# Varying a nanobody against ureidoglycolate hydrolase

A proline on a short helix sits at the centre of this site on ureidoglycolate hydrolase from Pseudomonadota, with the nanobody's aromatic side chains gathered around it. All structures and outcomes here are computed rather than measured, and real binding may differ.

Target sequence: MIEIEPRPLSQAEFAPFGRVIEAPALPRRDYFDAELASRRSHANASLSLVTNDPVRESVLAFSSLECHPHSSQSFIPMSAGRWLVVVAPDALGRPDMQQALAFIAGPSQGITFRPGVWHLGLHVLDRRSTHAIFMWRDGTEGDETFVDVEPTTIDLSKILKEA

Starting nanobody: DVQLVESGGGLVQPGGSLRLSCAASGFTSMIVWMGWFRQAPGKEREFIGSIFLRSGAIFYAVSEKGRFTISRDNSKNTLYLQMNSLRPEDTAVYYCAAYIKREYEYSYYWGQGTLVTVSS

Modelled complex:
Amino acid sequence: MIEIEPRPLSQAEFAPFGRVIEAPALPRRDYFDAELASRRSHANASLSLVTNDPVRESVLAFSSLECHPHSSQSFIPMSAGRWLVVVAPDALGRPDMQQALAFIAGPSQGITFRPGVWHLGLHVLDRRSTHAIFMWRDGTEGDETFVDVEPTTIDLSKILKEA
Amino acid sequence: DVQLVESGGGLVQPGGSLRLSCAASGFTSMIVWMGWFRQAPGKEREFIGSIFLRSGAIFYAVSEKGRFTISRDNSKNTLYLQMNSLRPEDTAVYYCAAYIKREYEYSYYWGQGTLVTVSS
Repeated sequence: MIEIEPRPLSQAEFAPFGRVIEAPALPRRDYFDAELASRRSHANASLSLVTNDPVRESVLAFSSLECHPHSSQSFIPMSAGRWLVVVAPDALGRPDMQQALAFIAGPSQGITFRPGVWHLGLHVLDRRSTHAIFMWRDGTEGDETFVDVEPTTIDLSKILKEA
Repeated sequence: DVQLVESGGGLVQPGGSLRLSCAASGFTSMIVWMGWFRQAPGKEREFIGSIFLRSGAIFYAVSEKGRFTISRDNSKNTLYLQMNSLRPEDTAVYYCAAYIKREYEYSYYWGQGTLVTVSS
């Protein structure tokens, strides 16, 4: 059983996995294009919304991760509380769970994963939350890969008390 | 504590090559990943690439189109950035960074930077 300690999401610590998307504090336009990528010429831009209920357990357990080997994937909160981002580096085509990291994203922080980054599917913490998801898809099995991983837990009890 | 010292910066002509080094010292056994960043005048600091020390996984910024290569010395504790086909827009201060896990605490350390100037 692997245990991961979550920590606040920051660009500096997330940098190997992608980009943190944050709104400018003053009126202006900031671009977050640098990590967007499609590696298949026939894949189409795909924008979707997902609504999830919050995690109810104070200890989250999982045994599977996913990646999108040919596309970046962006998650942008639209109406959200805090939410969970779990990533792992690749080792010989599989996630290295010994080096997995967990981040707590704020309600105004989005992310873009680089293509091929191992990650956990979206989990939200404080309340029913909606995120926009942007990526390129072609509708084939190449859109995503799932793998089984060592059983892993994240203790959310301290984080949920801070809410 | 981890200390990071970059070296190898300097003046180079367009099309040239340069290899940067980053020597890490201190509690280096706790490093999760090391990486290279750069900051051009008037720009925000930008990620170039990183390596995870345990797995050897290497990530590059998507904007990196194969001109830069990250590697690590087998004798350990030294990170390299090989830069080829250099252009004037590569002019920047280049920083080494290390992400450290100590028990239940994570820390992030920067080097002092090394200046690379690409000019004819």

Numbering runs sequentially along each chain, without an antibody scheme. The proline is the target's Pro16, met by the binder's Trp33, Phe47, Ser50, Phe52 and Phe59. Each candidate is compared with the parent, meaning the best design so far.

1. The F52Y variant shows far poorer predicted binding. In the parent, Phe52 of CDR2 nestles against the target's Pro16, Phe17, Pro89 and Gln99, while the tyrosine version has no reliable placement on the target. The added hydroxyl may be hard to fit into such a largely nonpolar patch. Phe52 stays.

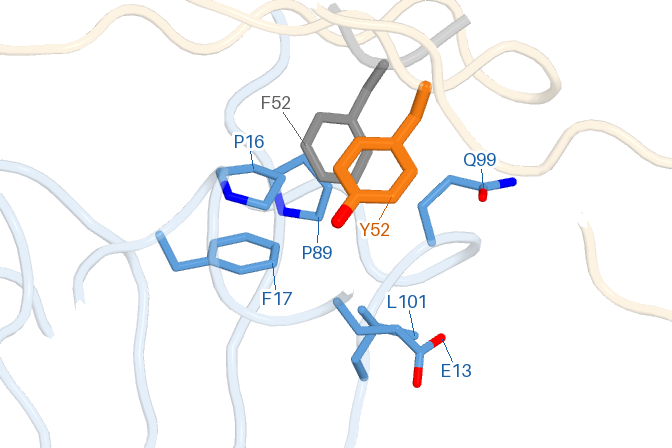
F52Y near the target's Pro16, Phe17, Pro89 and Gln99, with the old side chain gray, the new one orange and target residues blue. The close-ups each come from a single predicted structure, whose polar contacts are dashed; the description keeps to bonds found in a majority of the models.

2. For Y104K, predicted binding moves sharply upward. Tyr104 in CDR3 only grazes the target's Glu5, whereas lysine settles against it. A flexible, positive side chain plausibly suits this acidic neighbour, although no salt bridge is modelled. This candidate becomes the parent.

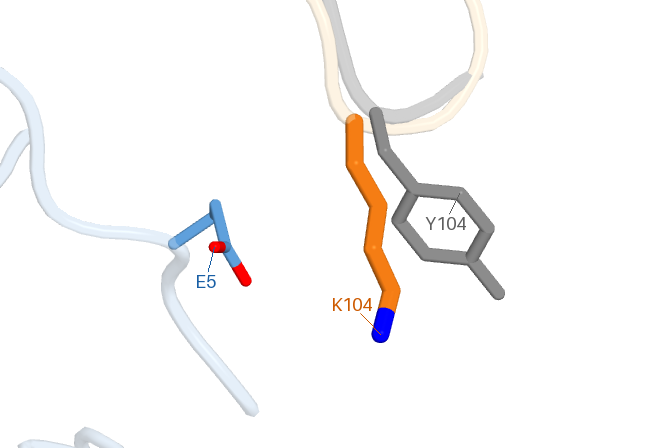
Y104K beside the target's Glu5.

3. Once L53N/E105W is in the sequence, affinity is expected to be lower. CDR2 position 53 just brushes the target's Gln99 with either side chain. In CDR3, tryptophan loses Glu105's faint contact with the target's Arg7, and neighbouring binder residue Lys104 comes away from the target's Glu5. A disturbed loop could be responsible, but the changes cannot be judged separately. Neither is kept.

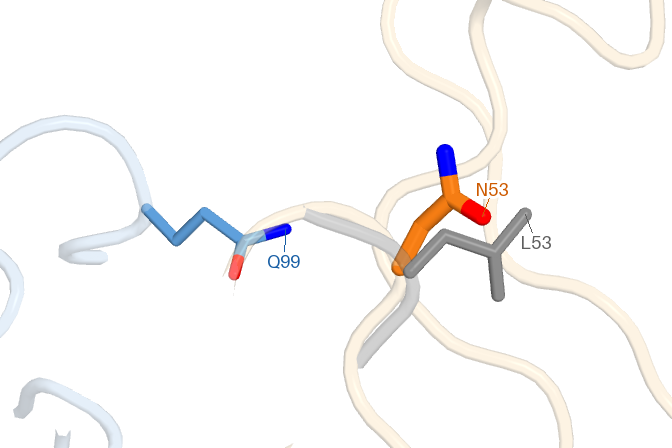
L53N beside the target's Gln99.

4. Due to W33K/A57H, the modelled interaction is severely undermined. Trp33 in CDR1 lies against the target's Glu13 and Pro16, while Ala57 in CDR2 hardly reaches the target's Pro89 and Asp90. The candidate yields no dependable complex. Losing the broad tryptophan ring is a likely cause, though histidine could also crowd the interface. The parent stands.

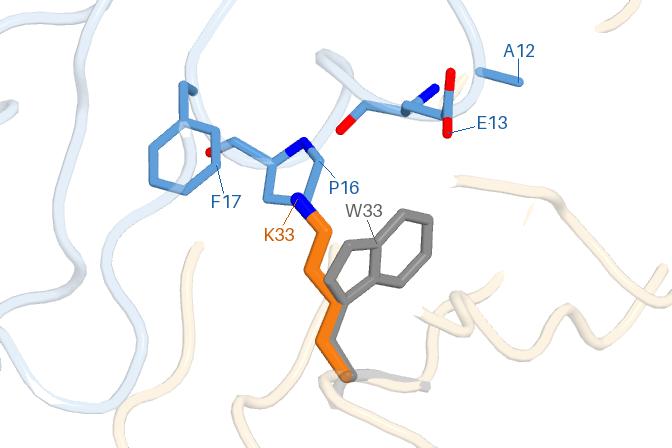
W33K laid onto the parent's pose, near the target's Glu13, Pro16 and Phe17.

5. The R54K/Y106L variant shows much poorer computed binding. Lysine keeps the charge of CDR2's Arg54 but loses its salt bridge to the target's Asp96 and its contact with Gln98. Leucine in CDR3 still meets the target's Arg7 but no longer Leu101. The binder's Tyr99 also loses its hydrogen bond to the target's Arg7, and the binder's Tyr108 leaves the target's Glu13. Shorter reach may hurt at either changed position, and both changes are dropped.

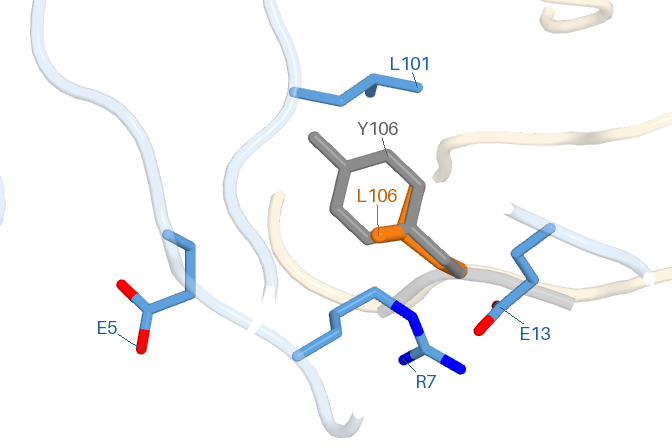
Y106L with the target's Arg7, Glu13 and Leu101.

6. With Y106F, the predicted direction for binding is downward. The binder's ring stays against the target's Arg7 but loses touch with Leu101. Only a hydroxyl is removed, and it has no modelled hydrogen bond to the target, so it may help position the ring or suit the polar surroundings. Tyr106 remains.

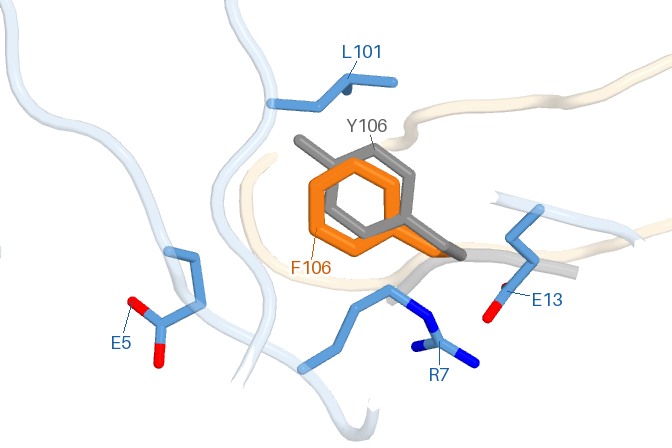
Y106F near the target's Arg7 and Leu101.

7. Once V32I/K101R is in place, predicted affinity is higher. Isoleucine in CDR1 keeps valine's backbone hydrogen bond to the target's Gln99 and adds packing against it. In CDR3, arginine lightly touches the target's Gln98 and Ala100, where lysine has no steady partner. Extra reach could help at either position, and both changes enter the parent.

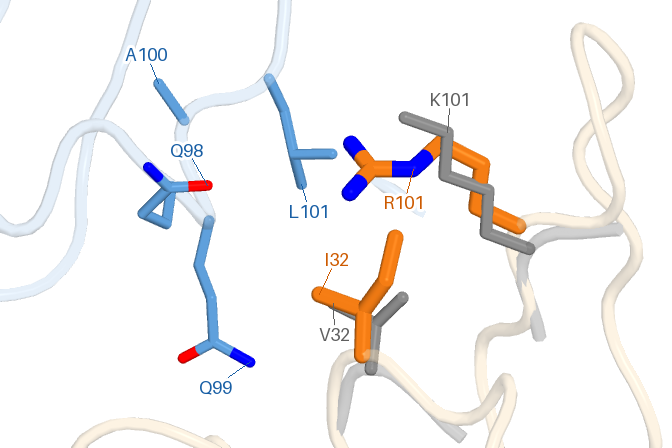
V32I/K101R with the target's Gln98, Gln99 and Ala100.

8. Due to F59T/Y108M, the modelled interaction is reinforced. Phe59 in CDR2 rests on the target's Pro16, Phe17 and Pro89, while threonine merely skims Pro16 and Arg114. Methionine in CDR3 keeps tyrosine's packing on the target's Ala12 and Glu13 but gives up the hydrogen bond to Ala12's backbone. The binder's Ser55 also loses contact with the target's Asp96 and a backbone hydrogen bond to Gln99. These losses do not explain the gain. Both changes carry forward.

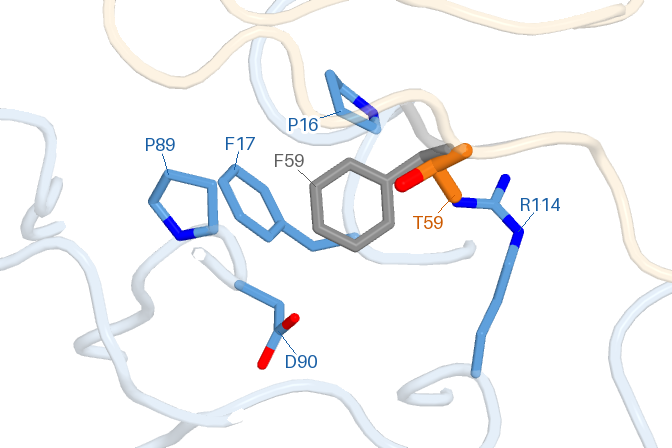
F59T near the target's Pro16, Phe17, Pro89 and Arg114.

9. The Y99K/M108N variant shows far poorer predicted binding. Tyr99 in CDR3 hydrogen-bonds to the target's Arg7 and Glu13 and leans on Glu13 and Leu101, while the binder's Met108 covers the target's Ala12 and Glu13. With both replaced, no trustworthy arrangement emerges. Lysine and asparagine probably supply too little packing surface, though their shares of the loss are unknown. Neither is kept.

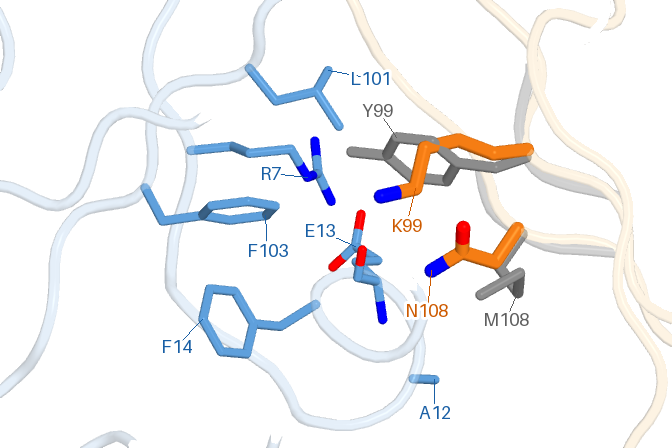
Y99K/M108N laid onto the parent's pose, with the target's Arg7, Ala12, Glu13 and Leu101.

10. For R54S, computed binding heads steeply downward. The binder's Arg54 lies along the target's Asp96, Gln98 and Gln99 and forms a salt bridge with Asp96. With serine, the nanobody cannot be placed with confidence. This lone change suggests that arginine's length and charged tip anchor CDR2, and Arg54 stays.

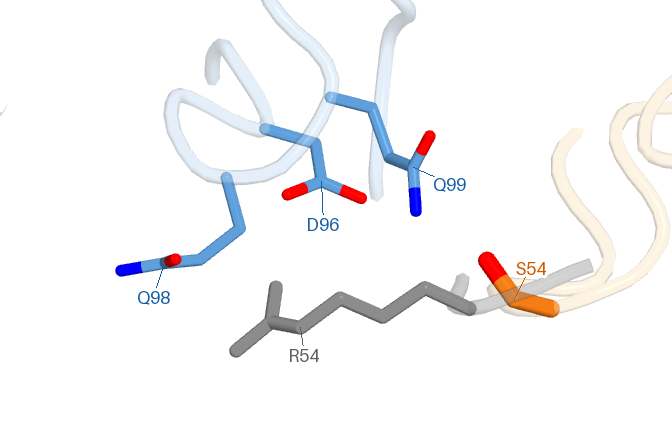
R54S with the target's Asp96, Gln98 and Gln99.

11. Once W33K/Y99K is introduced, affinity is expected to be far lower. Both original rings press on the target's Glu13, with the tryptophan also meeting Pro16 and the tyrosine Arg7 and Leu101. The lysine version has no convincing bound structure. Positive charge near a glutamate apparently cannot replace this packing and hydrogen bonding. The parent is unchanged.

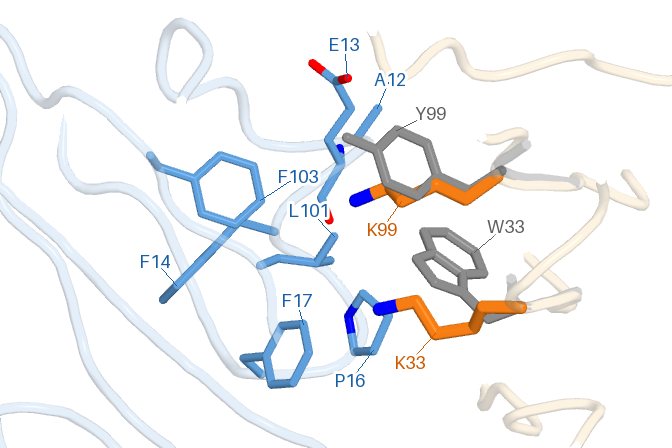
W33K/Y99K laid onto the parent's pose, near the target's Glu13, Pro16 and Leu101.

12. Due to R54Y/A57D, the predicted interaction is badly undermined. Tyrosine cannot reproduce arginine's salt bridge with the target's Asp96, and aspartate brings negative charge to where the binder's Ala57 grazes the target's Asp90. A charge mismatch with this acidic loop is plausible, but the complex is too uncertain to show new contacts. Both changes are discarded.

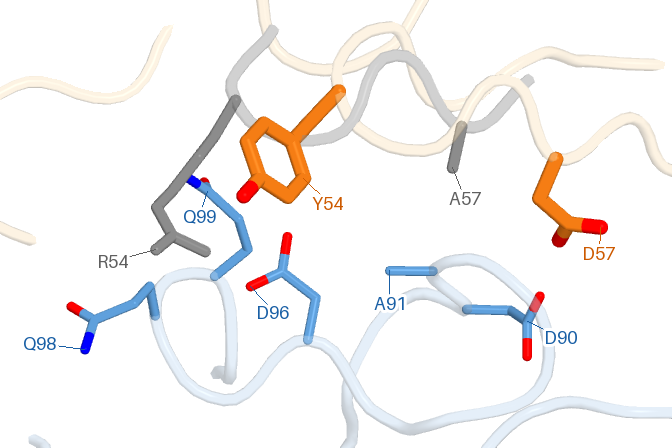
R54Y/A57D near the target's Asp90, Asp96 and Gln99.

13. The Y99A/Y106R variant shows much poorer modelled binding. Neither new CDR3 residue holds a steady contact, whereas the tyrosines together engage the target's Arg7, Glu13 and Leu101. Alanine is probably too small, and the target's Arg7 may repel the new arginine. Elsewhere, the binder's Ser107 gains a hydrogen bond to the target's Glu13 and its Trp110 meets the target's Ala12, but packing on the target's Ala37 and Glu5 is lost. The parent stands.

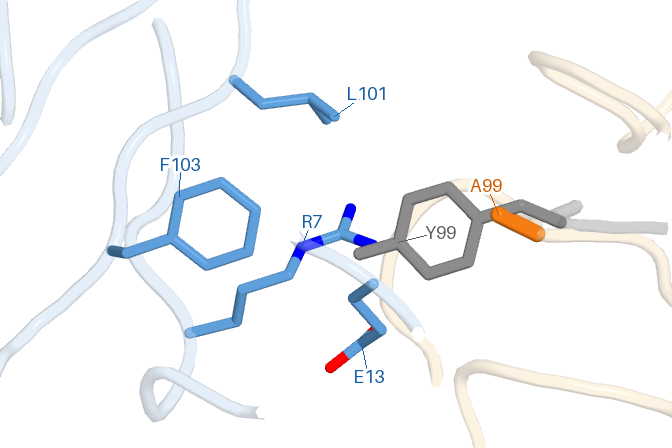
Y99A with the target's Arg7, Glu13 and Leu101.

14. With Y99F/Y106F, predicted binding moves downward. Both rings keep their packing, this time including that of binder position 106 on the target's Leu101, but position 99 loses its hydrogen bonds to the target's Arg7 and Glu13. Those bonds probably contribute, although Y106F alone is also unfavourable in candidate 6. Both tyrosines stay.

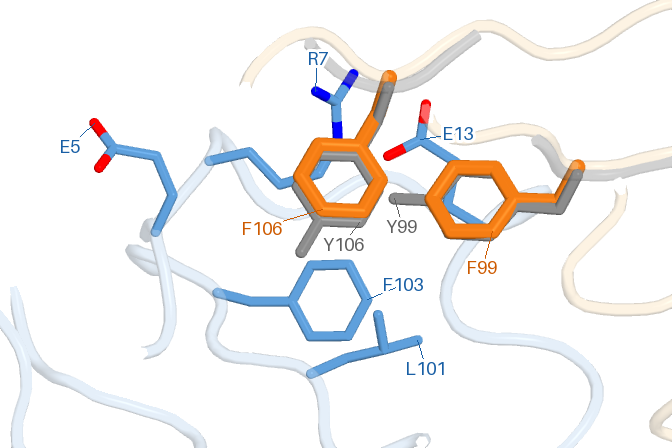
Y99F/Y106F near the target's Arg7, Glu13 and Leu101.

15. Once F52I/M108Q is in the sequence, computed affinity is far lower. The binder gives up its flat ring against the target's Pro16, Phe17 and Pro89, and becomes more polar beside the target's Ala12 and Glu13. No reliable complex results. Candidate 1 makes position 52 the likelier cause, but glutamine may contribute. Neither change is kept.

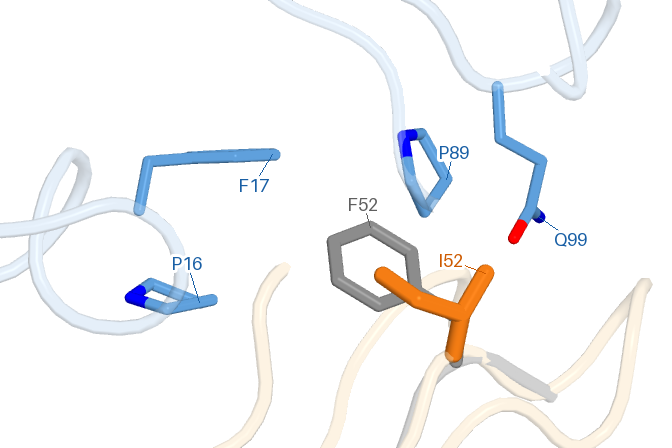
F52I laid onto the parent's pose, with the target's Pro16, Phe17, Pro89 and Gln99.

The best design overall is candidate 8, which carries V32I/F59T/K101R/Y104K/Y108M and is predicted to bind far better than the start.

Final sequence: DVQLVESGGGLVQPGGSLRLSCAASGFTSMIIWMGWFRQAPGKEREFIGSIFLRSGAITYAVSEKGRFTISRDNSKNTLYLQMNSLRPEDTAVYYCAAYIRREKEYSMYWGQGTLVTVSS

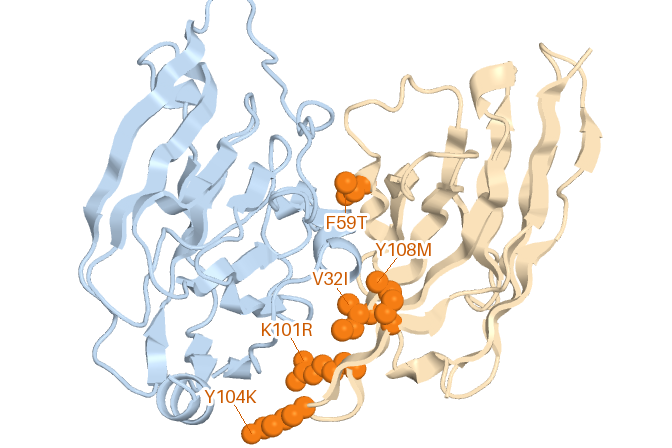
The whole final complex, with the target pale blue, the binder pale orange and side chains that differ from the start as orange spheres.

The predictions favour a binder that meets the target's Pro16 helix with aromatic rings: Trp33 and Phe52, alongside the untested framework residues Phe37 and Phe47. They favour tyrosines at binder positions 99 and 106, combining rings and hydroxyls near the target's Arg7, Glu13 and Leu101. Positive side chains are preferred where they reach an acidic partner, with arginine at 54 facing the target's Asp96 and lysine at 104 facing its Glu5. The binder's Ile32 with Arg101, and Thr59 with Met108, are supported only as pairs, and the latter pair shows that some interface rings are replaceable.

The predictions argue against adding a hydroxyl at binder position 52, removing it at 106, or shortening Arg54. On the evidence of combined changes, they also disfavour trading the ring at 33 for lysine, or those at 99 and 106 for smaller or charged side chains.